The binder covers a mostly helical face of an RNA polymerase sigma factor from Carboxylicivirga, where aromatic and aliphatic side chains lie among charged and polar ones. The sequence shown may be one domain of the protein.

Target: MKKTTEEILILKSKAGNARAYGQLVERYSQFCFSIVFRLMHVRVDAEDVVQEAFISAWNKLKKFDPKKGKFSTWLYAIATRLAIDTIRKRKVLLSLSEKEMELQYTDPYAKLENEENEKLLMFAMHRLTELQKLVFVLREIEEMSVDEVVAISELTPKQIKDNLYVARKQVKQLLMKHVI

Starting design, a 93-residue minibinder: MTVEELDEKLKRDNAEALAEMFIGLSGLSGDILEDVYNFVLAVLREEDDENKAWSRIGAFAGQYLDEESLFAYKTNFRVLFKDREKKVKEAAQ

Structure prediction before any mutation:
């Protein structure tokens, strides 16, 4: 049976082939950034997290088992964990200093034709807790399966359902208030 | 192999990977591959600091790559730079 291009890149990368890994970076960096930026709302922080995720993935690649899941799912688990940890640490530090973070509601790399609607959605999502936002981004925006979200978030299906319910309600309420 | 010889080998390997990635992302002729390799290698030899090295390589690459390609290129640059730093540090104990 012929292996897919991605399966070949993963095998070569596990063997230390940097060229093969660069192709995985090229393939997934923008999608990974889109997920992380929707969580963090700060371009520089999101870029850092995505880059750190690929560094971490490179160092852990021998532990990745393609029979247990997709490389993309495994990468996104690393990236979202780093993002949430960063958000939580940043909130503590900002609280101690009584400062606020400058948030960005437009993905700088997105090729969106309806920028105003994206800004409203990102604004509504900012009001969510980290877990509500994570579940909303993965399930509602990226349309990932429950099983993929379990693998990425380590939440139970019940936790995913409960967080998504609250997230949808709050986002809908905010969007209804701003719709013209 | 000495720590210095390992570091030099990794600089060469990384410069090859980064030059090839640049050609692939930019769509420029492969005829310039050696020139890009020599430029990246010179920067890696001259700059110990990751940010300073990227400042020079990124300024060059940014003239030819769109923002999406440049982000992917920078990401791979950081992976390779950090990987070399780790291996050299481990070799030095």
């Amino acid at each position: 049976m012929k292996k897919t291009t991605e399966e070949i890149l993963i095998l070569k990368s596990k063997a230390g082939n940097a060229r093969a890994y660069g192709q995985l970076v090229e393939r997934y960096s923008q999608f990974c950034f889109s997920i992380v930026f929707r969580l963090m709302h700060v371009r520089v922080d999101a870029e850092d997290v995505v880059q750190e995720a690929f560094i971490s993935a490179w160092n852990k690649l021998k532990k990745f088992d393609p029979k247990k899941g997709k490389f993309s799912t495994w990468l996104y688990a690393i990236a979202t964990r780093l993002a949430i940890d960063t958000i939580r640490k940043r909130k503590v530090l900002l609280s101690l200093s009584e400062k606020e973070m400058e948030l960005q509601y437009t993905d700088p790399y997105a090729k969106l034709e309806n920028e105003e609607n994206e800004k409203l959605l990102m604004f509504a999502m900012h009001r969510l807790t980290e877990l509500q936002k994570l579940v909303f981004v993965l399930r509602e925006i990226e349309e990932m399966s429950v099983d993929e979200v379990v693998a990425i978030s380590e939440l139970t299906p019940k936790q995913i359902k409960d967080n998504l319910y609250v997230a949808r309600k709050q986002v809908k309420q905010l969007l209804m208030k701003h719709v013209i | 192999m000495t720590v210095e010889e390992l570091d030099e080998k990794l600089k060469r390997d990384n410069a090859e990977a980064l030059a090839e990635m640049f050609i692939g992302l930019s769509g420029l002729s492969g005829d310039i591959l050696e020139d890009v390799y020599n430029f990246v290698l010179a920067v890696l030899r001259e700059e110990d600091d990751e940010n300073k090295a990227w400042s020079r390589i990124g300024a060059f690459a940014g003239q030819y790559l769109d923002e999406e390609s440049l982000f992917a290129y920078k990401t791979n640059f950081r992976v390779l730079f950090k990987d070399r730093e780790k291996k050299v540090k481990e070799a030095a104990q």

The binder's first helix lies by target Arg19 and Glu26, while its fourth runs from target Tyr109, past Gln51, to Trp58. All structures and binding changes here come from computation, with nothing measured in the lab. Each round makes replacements in the working design, the best so far, and is judged against it.

## Round 1: D83E

Q: I'm tempted to drop D83E from the panel. Would that mean missing a better binder?

A: No, predicted binding declines sharply. Binder Asp83 hydrogen-bonds to target Trp58 and rests against it. Glutamate keeps the charge and adds one carbon, yet the complex can no longer be placed reliably, so there are no new contacts to interpret.

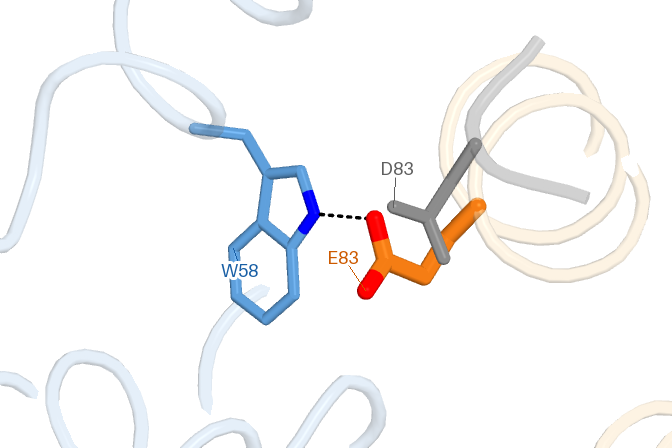
D83E beside target Trp58, with the old side chain in gray, the new one in orange and target residues in blue. These views use one predicted model apiece and draw its polar contacts as dashes; the text goes by what most predictions agree on, which may be fewer bonds.

## Round 2: G24R

Q: Does G24R leave the binder's affinity intact?

A: Predicted affinity actually increases. Gly24, in the binder's first helix, has no lasting contact with the target, whereas arginine forms a salt bridge with target Glu26. That charge pairing probably outweighs the loss of another, between binder Glu68 and target Lys111. G24R enters the working design.

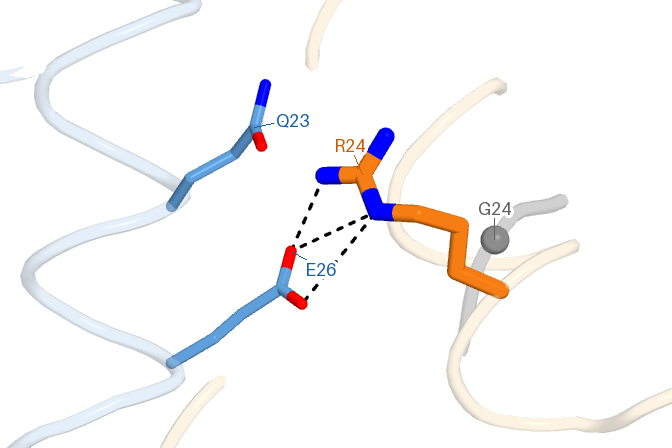
G24R with target Gln23 and Glu26.

## Round 3: E67Q/L80M

Q: How does E67Q/L80M affect complex formation?

A: Complex formation is predicted to be disfavoured. In the binder's fourth helix, neutral Gln67 stays against target Tyr109 but gives up glutamate's salt bridge to target Arg43. Met80, like the leucine before it, only grazes the target near Ala18. The lost charge pair may matter, but the replacements cannot be judged separately.

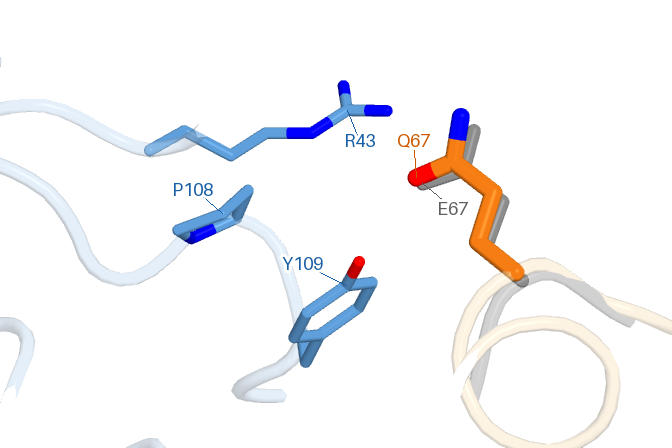
E67Q with target Arg43, Pro108 and Tyr109.

## Round 4: V79A/K86Q

Q: Would skipping V79A/K86Q mean missing a better binder?

A: No, predicted binding falls steeply. Binder Val79 nestles among target Tyr21, Phe54, Ile55 and Trp58, while alanine reaches only Ile55. Gln86 loses lysine's faint touch on target Asn59, and binder Glu67 and Phe71 part from target Tyr109. An underfilled hydrophobic patch is the likeliest cause, though V79A is not tested alone.

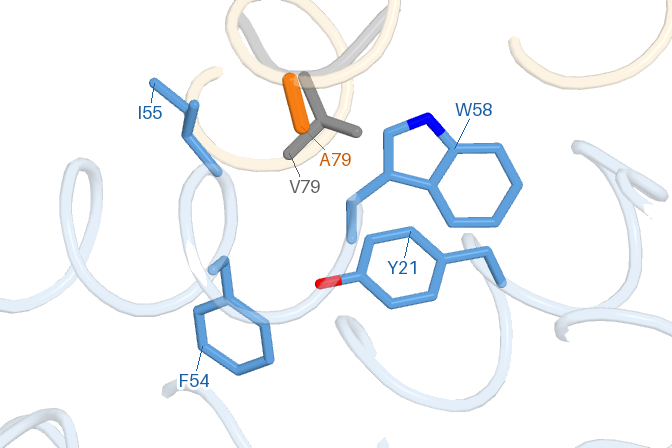
V79A with target Tyr21, Phe54, Ile55 and Trp58.

## Round 5: F71N

Q: Is affinity preserved with F71N?

A: No, predicted affinity drops heavily. Phe71, in the binder's fourth helix, lies against target Ser29, Phe33, Glu47, Val50, Gln51 and Tyr109. Asparagine keeps Glu47 and hydrogen-bonds to Gln51 but lets go of the rest. A small amide apparently cannot substitute for a broad nonpolar ring.

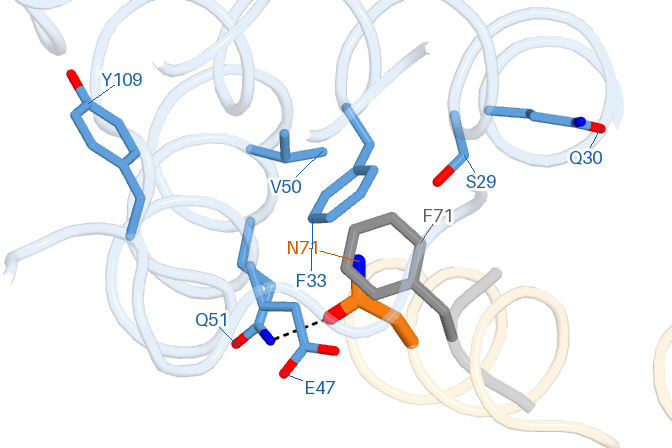
F71N with target Ser29, Gln30, Phe33, Glu47, Val50, Gln51 and Tyr109.

## Round 6: E67I/E68Y

Q: What do you predict for complex formation with E67I/E68Y?

A: It is predicted to be strongly disfavoured. Binder Ile67 keeps target Tyr109 but cannot form the salt bridge to target Arg43. Binder Tyr68 retains glutamate's contacts with target Gln30 and Tyr109, and adds hydrogen bonds to the backbone of Tyr109 and Ala110. Removing neighbouring negative charges may be costly, but the contacts do not explain so large a decline.

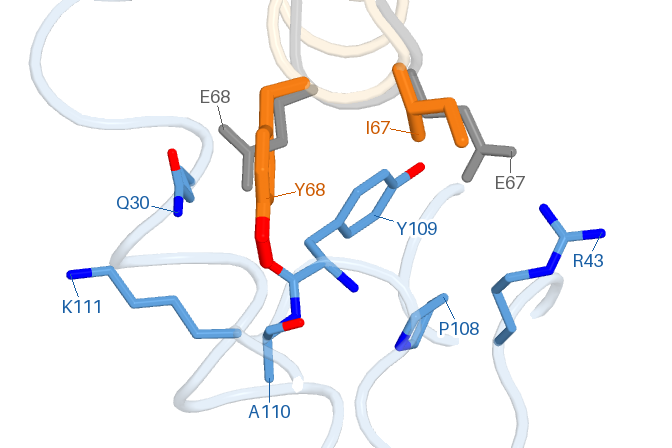
E67I/E68Y with target Gln30, Arg43 and the stretch from Pro108 to Lys111.

## Round 7: F71H

Q: If I leave F71H off the panel, do I miss a better binder?

A: No, predicted binding is far weaker. Binder His71 hydrogen-bonds to target Ser29 and still meets Glu47 and Val50, but loses phenylalanine's contacts with Phe33, Gln51 and Tyr109. Taken with F71N, this suggests that the site rewards size and hydrophobicity over a hydrogen bond, even when the polar side chain is a ring.

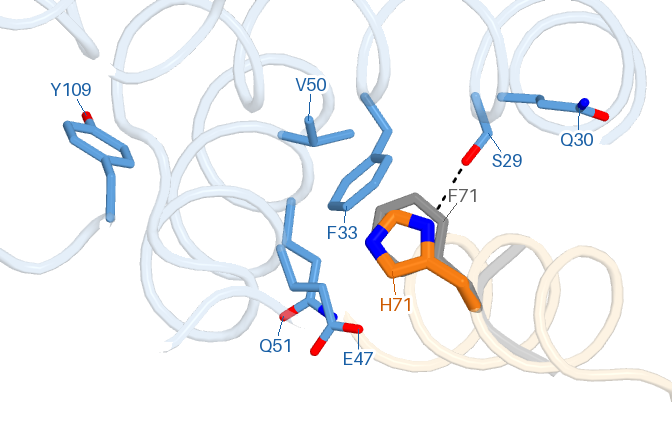
F71H with target Ser29, Gln30, Phe33, Glu47, Val50, Gln51 and Tyr109.

## Round 8: D83E

Q: Does D83E leave affinity intact now that the binder carries Arg24?

A: No, predicted affinity again drops sharply. This time binder Glu83 has a defined position, touching and hydrogen-bonding to target Trp58 just as aspartate does. The contacts therefore give no explanation, though the longer, more flexible side chain may fit less comfortably.

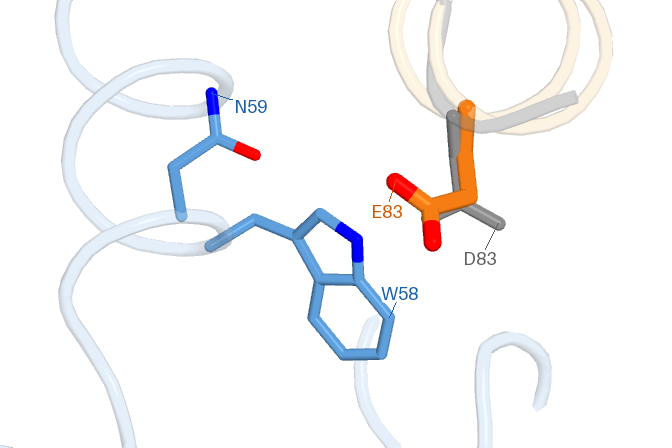
D83E with target Trp58 and Asn59.

## Round 9: M21V

Q: What does M21V do to complex formation?

A: It is predicted to leave it about the same. At this position in the binder's first helix, valine leans on target Glu26 as methionine does, so the extra length seems dispensable. Binder Asn76 gains contacts with target Gly22 and Val25, including a hydrogen bond to the Gly22 backbone, without evident benefit. The working design keeps Met21.

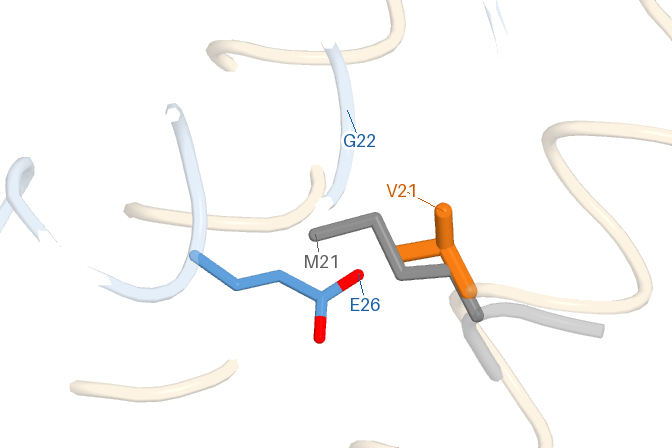
M21V with target Gly22 and Glu26.

## Round 10: F71I/V79Y

Q: Would dropping F71I/V79Y mean passing over a better binder?

A: No, predicted binding declines greatly, and no trustworthy arrangement of the complex emerges. Isoleucine removes the binder ring that spans target Phe33, Val50 and Tyr109, while tyrosine brings bulk where valine fits by target Phe54 and Trp58. A gap, crowding or both could be responsible.

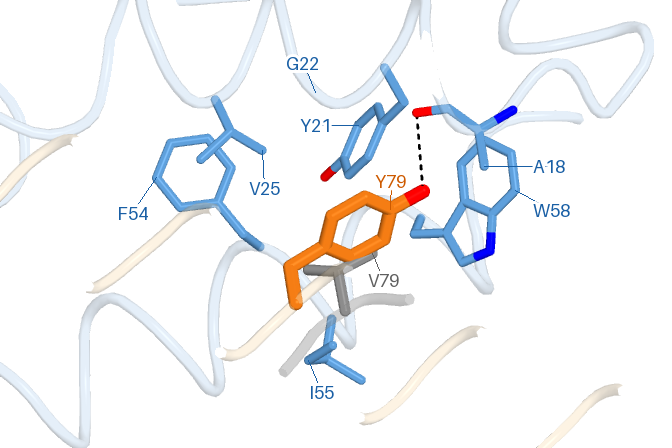
V79Y with target Ala18, Tyr21, Gly22, Val25, Phe54, Ile55 and Trp58.

## Round 11: M21Y

Q: Does affinity hold with M21Y?

A: Predicted affinity goes further and rises. Where methionine touches target Glu26, binder Tyr21 lies over target Arg19 and Gly22 and hydrogen-bonds to the backbone of target Ala18. Glycine leaves the helix surface open, which plausibly suits a flat ring with a polar tip.

Binder Ala72 also meets target Glu26, and binder Asn76 bonds to the Gly22 backbone, though that bond brings no predicted gain with M21V. M21Y joins the working design.

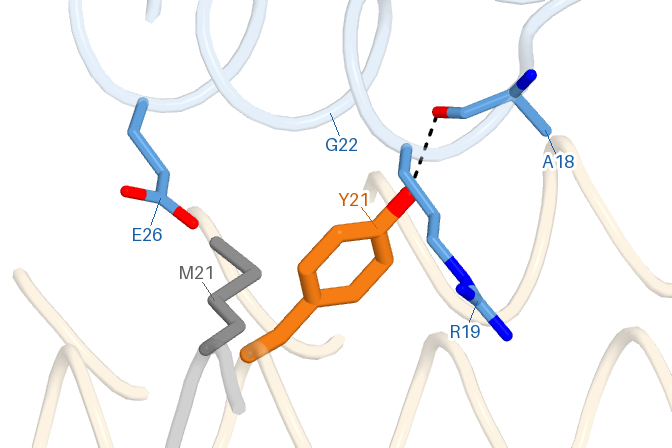
M21Y with target Ala18, Arg19, Gly22 and Glu26.

## Round 12: A17F

Q: Predict the effect of A17F on complex formation.

A: It is predicted to be heavily disfavoured. Binder Ala17 just brushes target Arg19, whereas phenylalanine covers Arg19 and Gly22. Binder Tyr21, a helical turn away, loses Gly22 and its hydrogen bond to target Ala18 and moves against target Glu26, which binder Leu25 leaves. The rings seem to compete for the same surface.

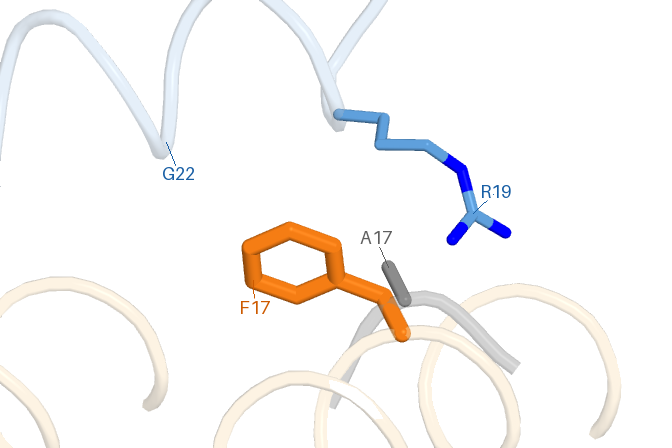
A17F with target Arg19 and Gly22.

## Round 13: N76Y/K86R

Q: I'm tempted to omit N76Y/K86R. Would I miss a better binder?

A: Yes, it is predicted to bind better, and both replacements enter the working design. Binder Asn76 touches target Gly22 and Val25 and hydrogen-bonds to the Gly22 backbone. Tyrosine lies over target Ala18 and Gly22 and bonds to the Ala18 backbone instead. Binder Tyr21 trades its own Ala18 bond for backbone bonds to target Gly22 and Glu26.

Binder Arg86, like lysine, only skims target Asn59. The tyrosines sharing this surface are thus the more plausible explanation, although the replacements arrive together.

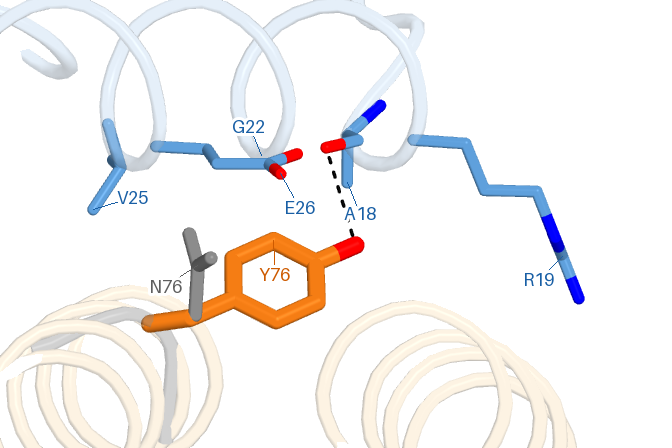
N76Y with target Ala18, Arg19, Gly22, Val25 and Glu26.

## Round 14: R24N/T75F

Q: Does R24N/T75F leave affinity intact?

A: No, predicted affinity plunges, and the binder's placement becomes uncertain. Asparagine cannot keep binder Arg24's salt bridge to target Glu26. Phenylalanine may be too large for the space that binder Thr75 occupies among target Val25, Gln51 and Phe54. Neither can be blamed alone.

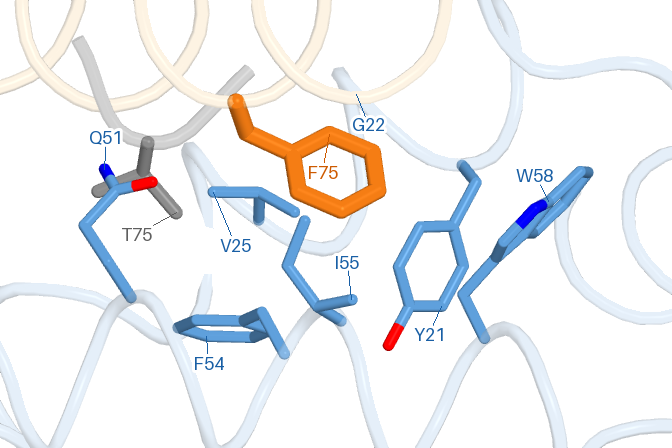
T75F with target Tyr21, Gly22, Val25, Gln51, Phe54, Ile55 and Trp58.

## Round 15: E67Y/F71L

Q: How does complex formation respond to E67Y/F71L?

A: It is predicted to be much less favourable. Binder Tyr67 exchanges the salt bridge for contact with target Arg43, Glu47, Pro108 and Tyr109, hydrogen-bonding to Glu47. Binder Leu71 keeps target Phe33, Glu47 and Tyr109 but loses Ser29, Val50 and Gln51. Binder Arg78's salt bridge to target Asp48 also goes. Hydrophobicity alone may not suffice at position 71, though leucine is not tested by itself.

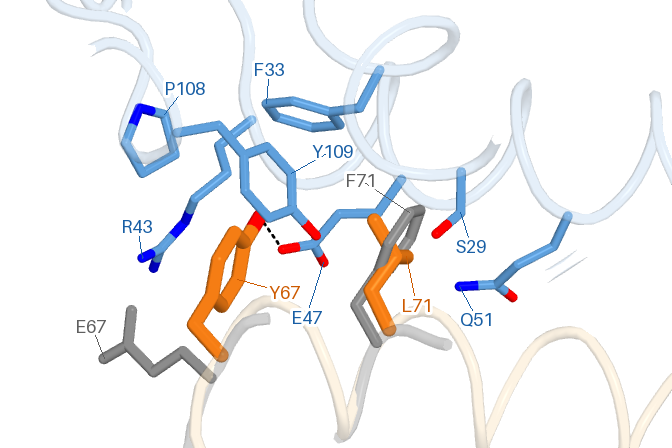
E67Y/F71L with target Ser29, Phe33, Arg43, Glu47, Gln51, Pro108 and Tyr109.

## Round 16: A17N

Q: Would setting A17N aside mean missing a better binder?

A: No, predicted binding is about the same, and alanine stays. Binder Ala17 rests on target Arg19, while asparagine lightly touches Ala18 and Arg19. Binder Glu16's salt bridge to Arg19 disappears at no apparent cost. Beside A17F, this suggests room for a modest side chain but not a large ring.

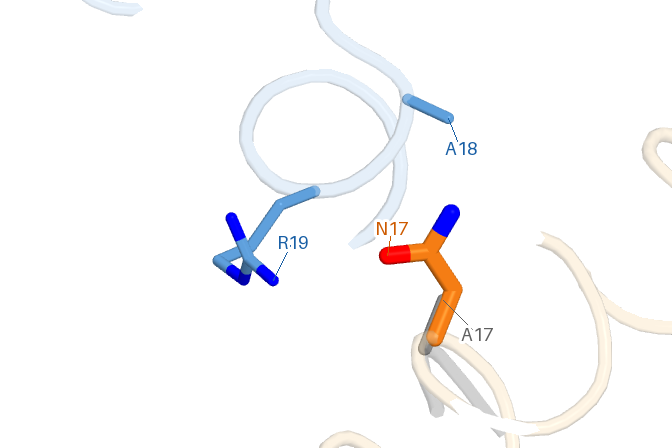
A17N with target Ala18 and Arg19.

## Round 17: E67L/A72M

Q: Is affinity maintained with E67L/A72M?

A: Yes, predicted affinity is roughly intact, and the working design is unchanged. Binder Leu67 loses the salt bridge to target Arg43 and scarcely reaches target Tyr109. Binder Met72 reaches target Glu26, where alanine only grazes Val25 and Ser29, and binder Leu25 leaves Glu26. Either methionine offsets a loss, or the Arg43 bridge matters less than round 3 suggests.

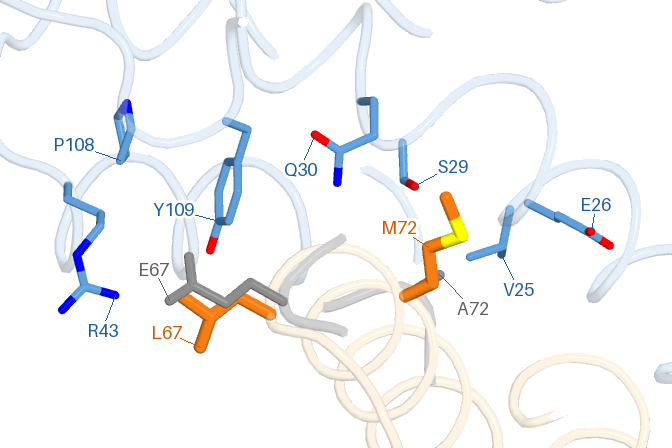
E67L/A72M with target Val25, Glu26, Ser29, Gln30, Arg43, Pro108 and Tyr109.

## Round 18: Y76V

Q: What is your prediction for complex formation with Y76V?

A: It is predicted to be disfavoured. Binder Val76 hardly reaches target Ala18 and Gly22, and lacks tyrosine's hydroxyl for bonding to the Ala18 backbone. Binder Tyr21 also loses its bond to the target Glu26 backbone, and binder Glu16 and Ala17 leave target Arg19. This lone replacement suggests that Tyr76 both grips the target and steadies the binder's first helix.

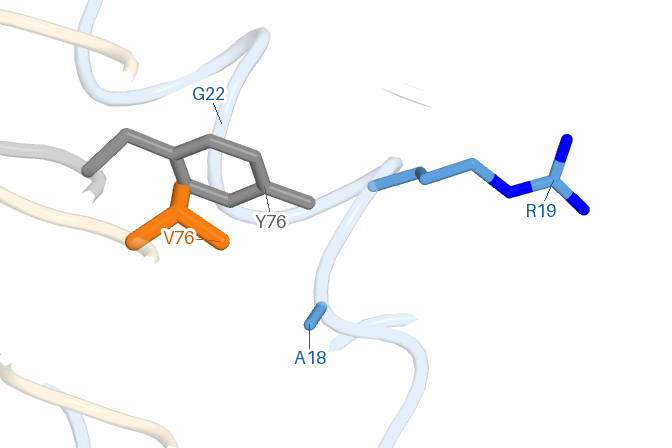
Y76V with target Ala18, Arg19 and Gly22.

## What this target wants

The best design comes from round 13 and carries M21Y/G24R/N76Y/K86R. It is predicted to bind far better than the starting design, with a confidently modelled interface.

Final design: MTVEELDEKLKRDNAEALAEYFIRLSGLSGDILEDVYNFVLAVLREEDDENKAWSRIGAFAGQYLDEESLFAYKTYFRVLFKDRERKVKEAAQ

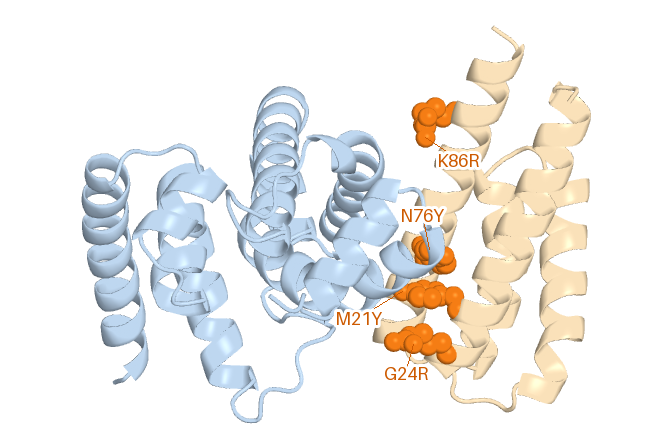
The final complex, with the target in pale blue, the binder in pale orange and side chains that differ from the start as orange spheres.

Along the binder's fourth helix, the predictions favor a large nonpolar ring, Phe71, against target Phe33, Val50 and Tyr109, and the short acid Asp83 at target Trp58. Compact Thr75 and Val79 appear suited to the patch around target Phe54, though that evidence comes from paired replacements. Binder Arg78 pairs with target Asp48 and Glu52 but is never varied.

Around target Ala18 and Gly22, the predictions favor tyrosines at binder positions 21 and 76, whose rings cover the surface and whose hydroxyls can reach the backbone. They also favor a positive Arg24 facing target Glu26. The value of binder Arg86 and of the Glu67 salt bridge remains unsettled.

The predictions argue against smaller polar residues at binder position 71, a longer acid at 83, valine at 76 and a bulky ring at 17. Less certainly, they discourage resizing 75 or 79 and removing both acids at 67 and 68. A new hydrogen bond does not appear to repay the loss of a well-fitted nonpolar contact.